The target is a DUF4880 domain-containing protein from Burkholderiales, possibly just one domain of it. Its site is a largely helical surface with adjoining loops, where tryptophans and leucines lie among charged residues. The binder is a nanobody, numbered sequentially along its chain rather than by an antibody scheme. All structures and outcomes here are computed, and none has been confirmed by experiment.

Target sequence: MTQEQDDPIWSTAWQWVQREYDHESFDARARAEMTAWLLADPLHRKAYDRAARLWLLAGLVPPAATE

Starting nanobody: DVQLVESGGGLVQPGGSLRLSCAYSGSGSTLARMDWYRQAPGKERELVAGIRLRLRPSADSTNYADSVKGRFTISRDSAKNTVYLQMNSLKPEDTAVYYCNARVVANRELYDYWGQGTQVTVSS

The predicted pose of the binder on its target:
């Protein structure tokens, strides 16, 4: 289990997820580069999937009423 | 390790303006969104405005409660550590304690941090 913030696989996946969500700057070349990285190692894809889910959840408005 | 500091509240006349600030500090973390809530005496805390932060500020998205649309504007600085709520055309019903919330990703986990609140009073 990776526990550190400086894990290079996690850090790279985290950067890809954030870049991907900036649609105006994430062009076809960036997507091809990300895709090549995802295909290079199953651990890369696993980290990306976890990072993408976390980023999606982080963007939701916190429920003030569900308390 | 983490601080969330609100400022900018005060007393203002109806029709006036105030600008609230919420500054997040925390190393090794990603600030995902910041939201302003308010709570008037005897009322439940309600969402006022929020901003979902992206890598570039031009990709941010904002949302507002119907009661403040057109009068309040949420924004951030380019470093995305400080978020502002510009409040124009203030009304007595805007009187409340305003709280900021920061949603943060750190250590592969999601955290919510709340400020202590800043008082806004709109009165003659």
């Amino acid at each position: 289990m990776t526990q550190e913030q400086d894990d290079p696989i996690w850090s790279t996946a985290w950067q890809w997820v954030q870049r991907e969500y900036d649609h105006e700057s994430f062009d076809a070349r960036a997507r091809a580069e990300m895709t090549a990285w995802l295909l290079a190692d199953p651990l890369h894809r696993k980290a990306y999937d976890r990072a993408a889910r976390l980023w999606l959840l982080a963007g939701l408005v916190p429920p003030a009423a569900t308390e | 390790d983490v601080q969330l500091v609100e400022s900018g509240g005060g007393l203002v006349q109806p029709g006036g303006s105030l600008r609230l600030s919420c500054a997040y500090s925390g190393s090794g973390s990603t600030l995902a969104r910041m939201d302003w809530y308010r709570q008037a005496p005897g009322k439940e805390r309600e969402l006022v405005a929020g901003i979902r932060l992206r890598l570039r500020p031009s990709a941010d998205s904002t949302n507002y409660a119907d009661s403040v649309k057109g009068r309040f504007t949420i924004s951030r600085d380019s470093a995305k550590n400080t978020v502002y709520l510009q409040m124009n055309s203030l009304k007595p019903e805007d009187t409340a304690v305003y709280y900021c919330n920061a949603r943060v990703v750190a250590n592969r986990e999601l955290y919510d941090y709340w400020g202590q609140g800043t008082q806004v009073t709109v009165s003659s």

Every swap is made in the binder, and each variant is built on and compared with the running best, initially the starting nanobody.

The first variant changes Leu31 to Trp in CDR1 and Arg103 to Lys in CDR3. Leu31 grazes the target's Trp55, while Arg103 hydrogen-bonds to the target backbone at Leu57 and Leu60 and rests against Pro62. According to the structural model, the pair leaves binding about the same. Trp31 finds no steady partner and Lys103 only brushes the target, so those hydrogen bonds seem dispensable in this combination.

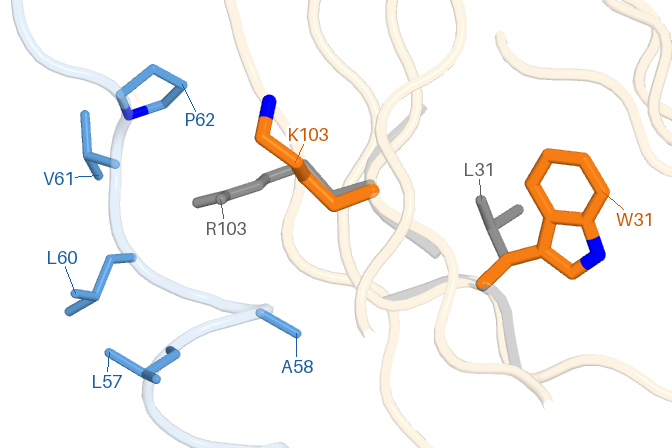
Arg103 to Lys and Leu31 to Trp near the target's Leu57, Leu60 and Pro62, with old side chains gray, new ones orange and target residues blue. In every panel, a dashed line is a polar contact in that particular model; the text counts only contacts that most of the models share.

Three CDR3 swaps come together: Asn107 to Arg, Arg108 to Lys and Leu110 to Arg. Asn107 has no steady contact, Arg108 forms a salt bridge with the target's Asp7 and lies against Trp10, and Leu110 meets Leu57 and Ala58. Introduced into this binder, the set is predicted to be neutral. Lys108 and Arg110 keep their predecessors' partners, which probably explains the tie. Arg110 also bonds to the Leu57 backbone, and Arg107 skims Met1.

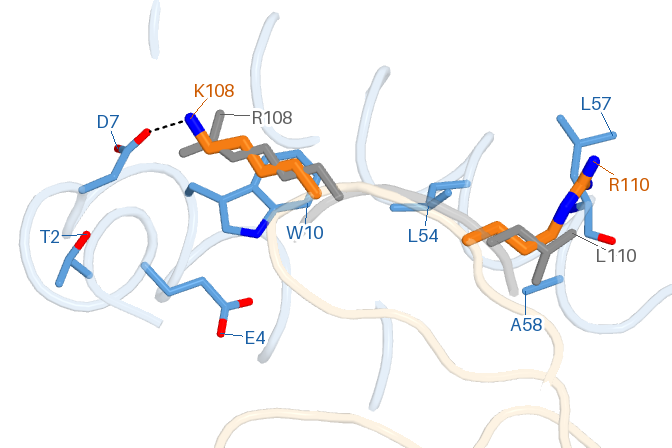
Arg108 to Lys and Leu110 to Arg beside the target's Asp7, Trp10, Leu57 and Ala58.

Arg33 to Asp alters a CDR1 residue that hydrogen-bonds to the target's Gly59 backbone and touches Val61. With this swap tried, binding drops sharply, per the model. No reliable pose emerges, plausibly because a short acid can neither reach the backbone carbonyl nor donate a hydrogen bond to it.

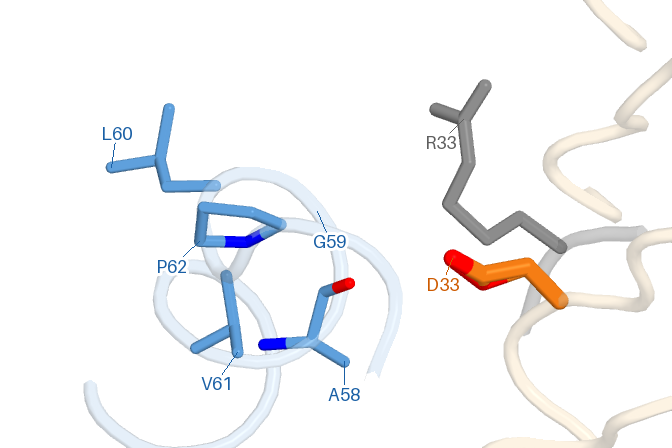
Arg33 to Asp by the target's Gly59 and Val61.

Thr30 to Asn replaces a CDR1 residue that hydrogen-bonds to the target's Trp14 and nestles against it and Trp55. Benchmarked against the running best, the variant ranks about equally for predicted binding. Asn30 holds no steady contact, suggesting that threonine contributes little here or that small rearrangements compensate.

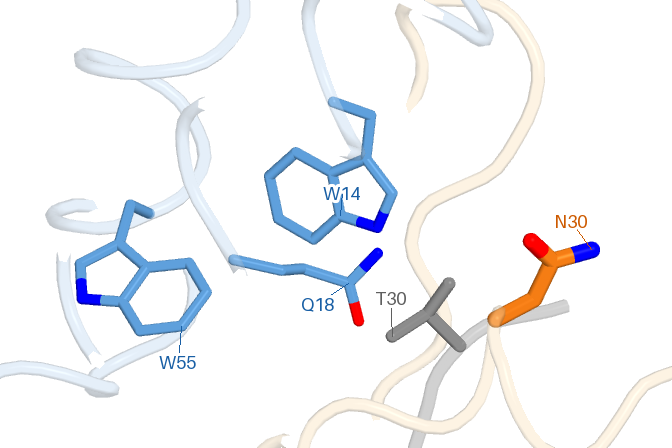
Thr30 to Asn near the target's Trp14 and Trp55.

Another variant combines Gly28 to Ser, Arg108 to Glu and Asp112 to Glu. Gly28 has no steady partner, Arg108 pairs with the target's Asp7, and Asp112 grazes Pro62. Under these swaps, predicted affinity holds steady. The pose shifts, and Glu108 stays against Trp10 while forming a salt bridge with the target's Arg50, which may offset the like charge of Asp7 nearby. Ser28 and Glu112 make no lasting contact.

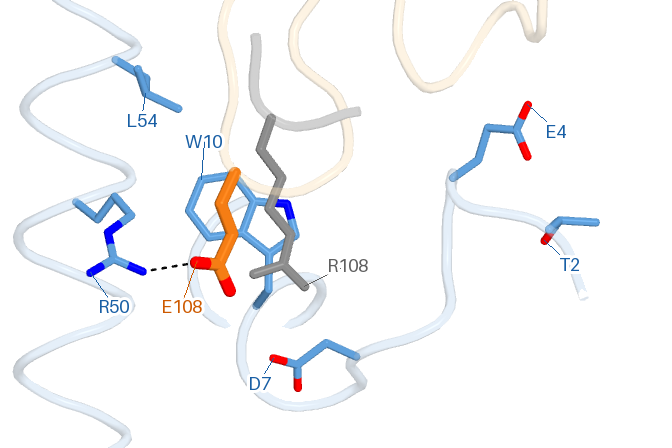
Arg108 to Glu among the target's Asp7, Trp10 and Arg50.

Val105 to Tyr enlarges a CDR3 side chain seated against the target's Trp14 and Leu54. According to the model, it greatly decreases binding. The complex has no dependable pose, and the likely reason is that a space suited to valine cannot hold an aromatic ring.

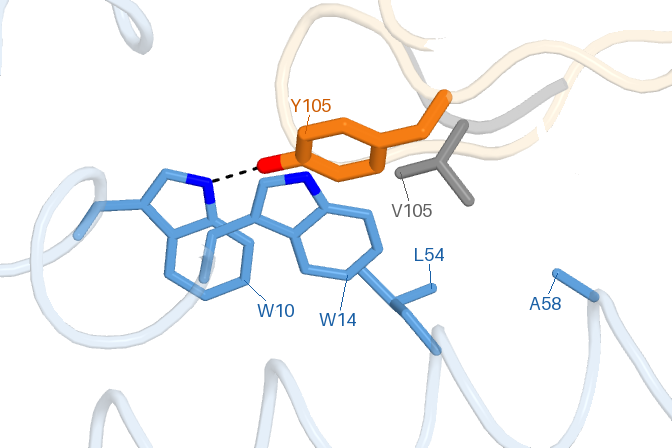
Val105 to Tyr against the target's Trp14 and Leu54.

Leu31 to Val and Arg103 to Ser alter the light touch on the target's Trp55 and the side chain bonded to the Leu57 and Leu60 backbone. In this binder, the pair is a predicted setback. No convincing pose forms. Serine lacks the length and charge of arginine or lysine, but Val31 could also be responsible.

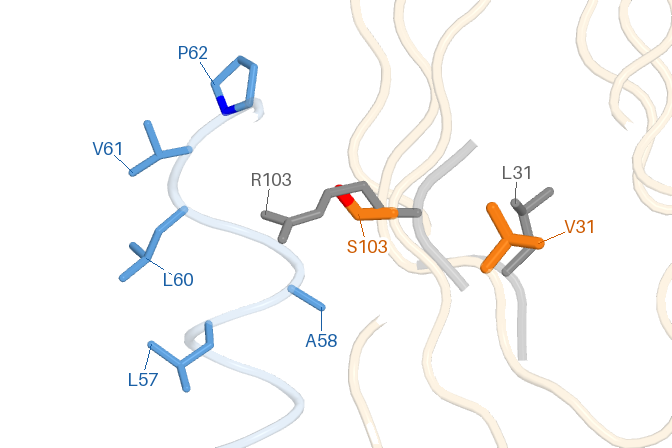
Arg103 to Ser and Leu31 to Val near the target's Leu57, Leu60 and Pro62.

Asp35 to Tyr and Asp112 to Arg replace two acids that lie lightly against the target's Pro62, with Asp35 also near Val61. When these are tried, modelled binding falls steeply. The pose is uncertain, and such faint original contacts do not explain the loss.

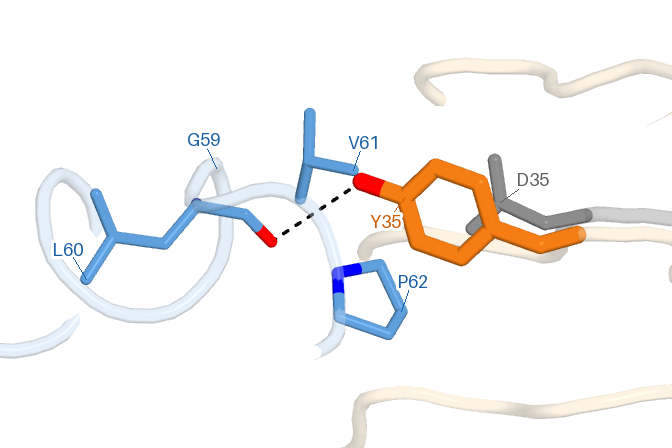
Asp35 to Tyr beside the target's Val61 and Pro62.

Thr30 to Ser, Arg108 to Val and Leu110 to Met affect residues touching the target's Trp14 and Trp55, Asp7 and Trp10, and Leu57 and Ala58, respectively. Against the running best, this variant ranks far lower for predicted binding. It yields no trustworthy pose. Valine cannot form the salt bridges that arginine, lysine and glutamate make at 108, a possible cause, though no swap is isolated.

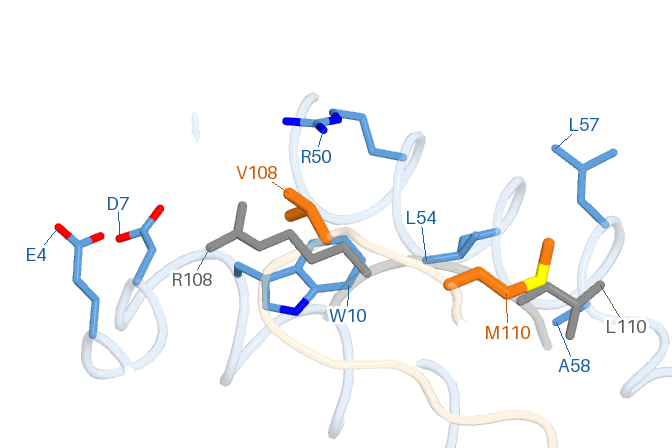
Arg108 to Val and Leu110 to Met near the target's Asp7, Trp10, Leu57 and Ala58.

Gly28 to Ser now appears alone, at a CDR1 position without steady target contact. Under this swap, computed affinity is essentially unchanged. Serine finds no partner either, so the target apparently takes little notice.

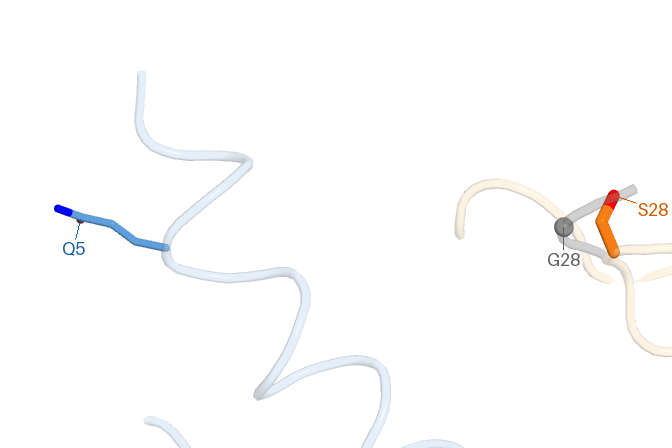
Gly28 to Ser near the target's Gln5.

Leu31 to Val returns with Arg103 to Leu, again altering the residues by the target's Trp55 and the Leu57 and Leu60 backbone. The structural model says the pair decreases binding. There is no reliable pose. Leucine, like serine, removes the positive charge at 103, but both variants carry Val31, so the cause stays open.

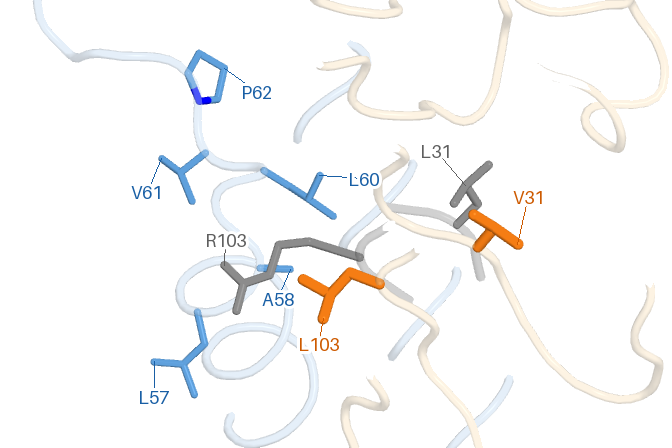
Arg103 to Leu and Leu31 to Val by the target's Leu57, Leu60 and Pro62.

Ala59 to Asp changes a CDR2 residue that just reaches the target's Asp22. Introduced here, it is a large setback for predicted binding. No firm pose results, probably because the new acid would face the target's acidic Asp22 and nearby Glu24.

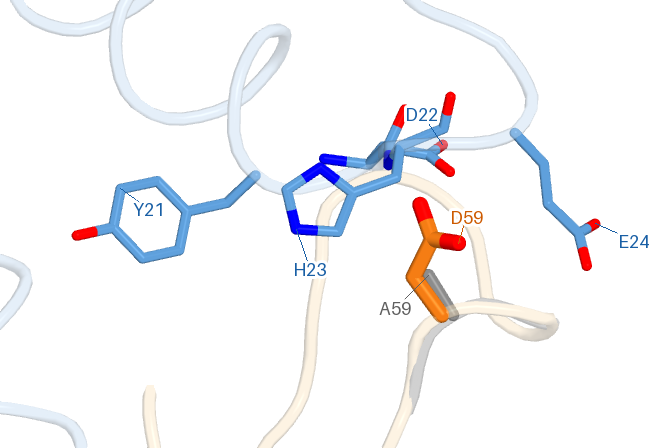
Ala59 to Asp, with the variant laid onto the earlier design's pose, near the target's Asp22 and Glu24.

Leu55 to Tyr replaces a CDR2 residue resting on the target's Arg19. With tyrosine tried, binding rises, per the model. Tyr55 lies against Gln18 and Arg19, hydrogen-bonds to Gln15 and bonds through its backbone to Asp22. The binder's Arg56 trades its Asp22 salt bridge for a backbone hydrogen bond. A ring with a hydroxyl likely suits this polar patch better than leucine. This variant becomes the running best.

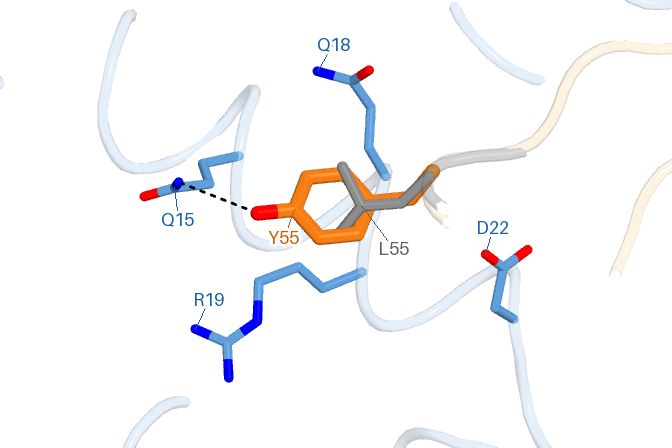
Leu55 to Tyr among the target's Gln15, Gln18, Arg19 and Asp22.

On that background come Thr30 to Phe, Arg52 to Met and Ala106 to Ser. Thr30 bonds to the target's Trp14, Arg52 in CDR2 bonds to the Trp55 backbone and touches Trp55 and Gly59, and Ala106 has no steady partner. Benchmarked against the running best, the variant ranks lower for predicted binding. Phe30 meets only Trp14, Met52 keeps the packing without the hydrogen bond, and Ser106 grazes Glu4. The binder's Ala32 loses Trp55 and Ala58, hinting that CDR1 is displaced.

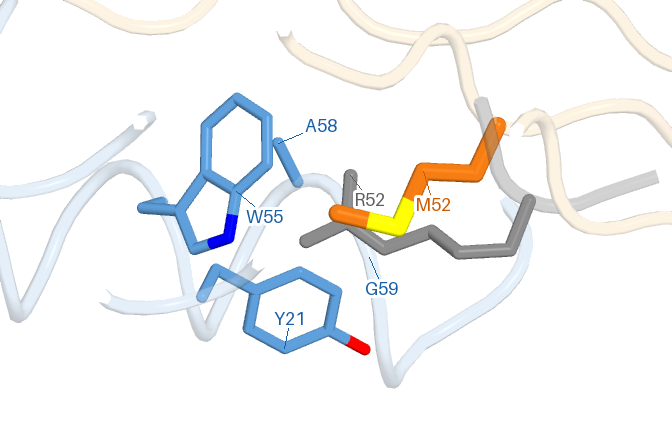
Arg52 to Met against the target's Trp55 and Gly59.

Thr30 to Phe is then made alone, replacing the residue that bonds to the target's Trp14 and touches Trp55. Under this swap, predicted affinity goes far down. Phe30 contacts Trp14, Gln18 and Trp55, but the binder's Ala32 loses Trp55 and its Tyr37 loses Pro62 and Ala64. In this setting, the ring seems to gain contacts at the expense of the wider fit.

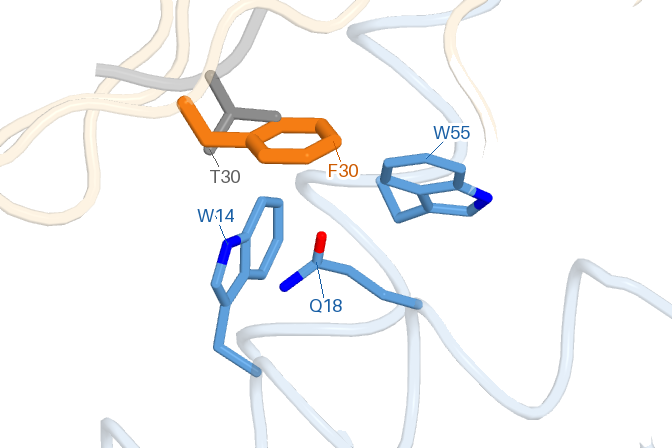
Thr30 to Phe among the target's Trp14, Gln18 and Trp55.

Arg52 to Met is paired with Arg54 to Asn. In the running best, Arg52 bonds to the target's Trp55 backbone, while Arg54 touches Tyr21 and forms a salt bridge with Asp22. According to the model, the pair increases binding. Met52 covers Trp55, Ala58 and Gly59, and Asn54 hydrogen-bonds to the Gln18 backbone. The binder's Leu53 and Tyr55 gain bonds to Gln18 and Asp22, respectively, while Thr30 loses its Trp14 bond and Trp55 contact. CDR2 appears to settle more snugly, though neither swap can take sole credit. Both are carried forward.

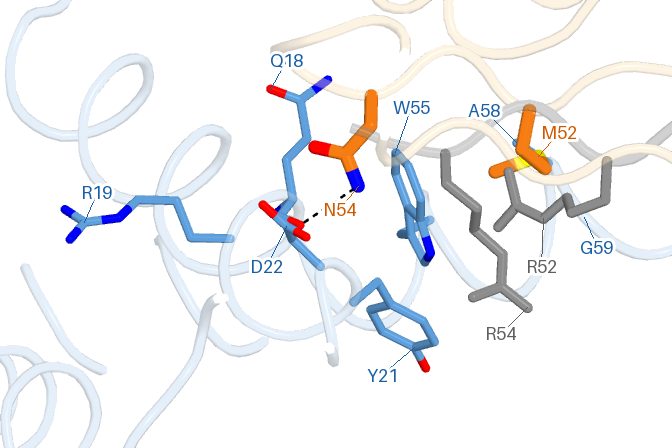
Arg52 to Met and Arg54 to Asn near the target's Gln18, Asp22, Trp55 and Gly59.

Thr30 to Phe is combined with Leu53 to Ile and Arg56 to Lys. Thr30 now bonds to the target's Glu4 and touches Trp14, the Leu53 backbone bonds to Gln18, and Arg56 engages Asp22 and Ser25. Introduced into this binder, the set is a predicted improvement. Phe30 lies among Glu4, Gln5, Trp10, Ser11 and Trp14, and the binder's Gly28, Ser29 and Asn107 gain backbone hydrogen bonds with Glu4 or Gln5. Ile53 keeps the Gln18 bond and Lys56 the Asp22 salt bridge. The earlier CDR2 swaps may have given the ring room away from Trp55, although its contribution is not isolated. All three swaps are kept.

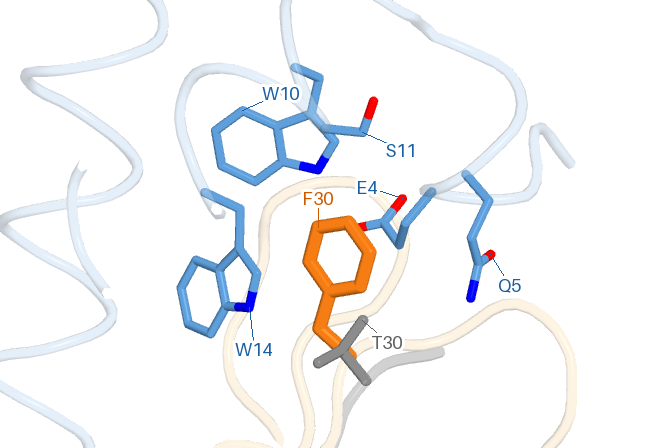
Thr30 to Phe among the target's Glu4, Gln5, Trp10, Ser11 and Trp14.

The overall best carries Phe30, Met52, Ile53, Asn54, Tyr55 and Lys56. It ranks far above the start for predicted binding, with a confidently modelled interface.

Final nanobody: DVQLVESGGGLVQPGGSLRLSCAYSGSGSFLARMDWYRQAPGKERELVAGIMINYKPSADSTNYADSVKGRFTISRDSAKNTVYLQMNSLKPEDTAVYYCNARVVANRELYDYWGQGTQVTVSS

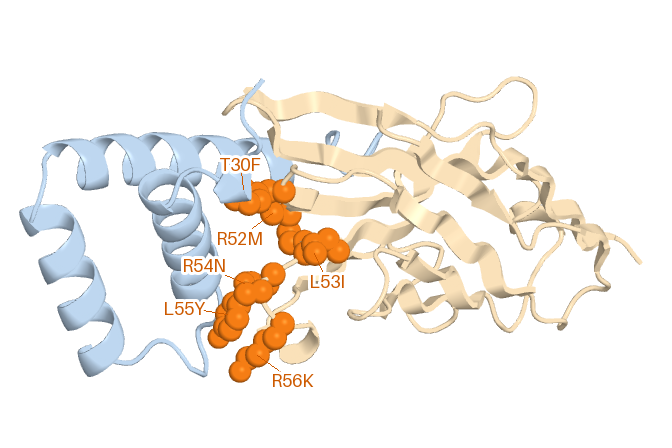
The whole final complex, with the target pale blue, the binder pale orange and side chains that differ from the start as orange spheres.

The predictions favor nonpolar packing on the target's tryptophan and leucine surface: compact Val105 against Trp14 and Leu54, Met52 over Trp55, and Leu110 by Leu57 and Ala58. Phe30 belongs beside Trp10 and Trp14, but is favored only alongside the remodelled CDR2. The target's polar stretch from Gln18 to Asp22 suits Tyr55, the clearest single gain, with Asn54 bonding to its backbone and a basic residue at 56.

The computed results also support keeping Arg33, although it makes no steady contact in the final model, and more tentatively a long basic side chain at 103 and a charged one at 108. They argue against acids at binder positions 33 and 59, tyrosine at 105, and changing Asp35 to Tyr together with Asp112 to Arg.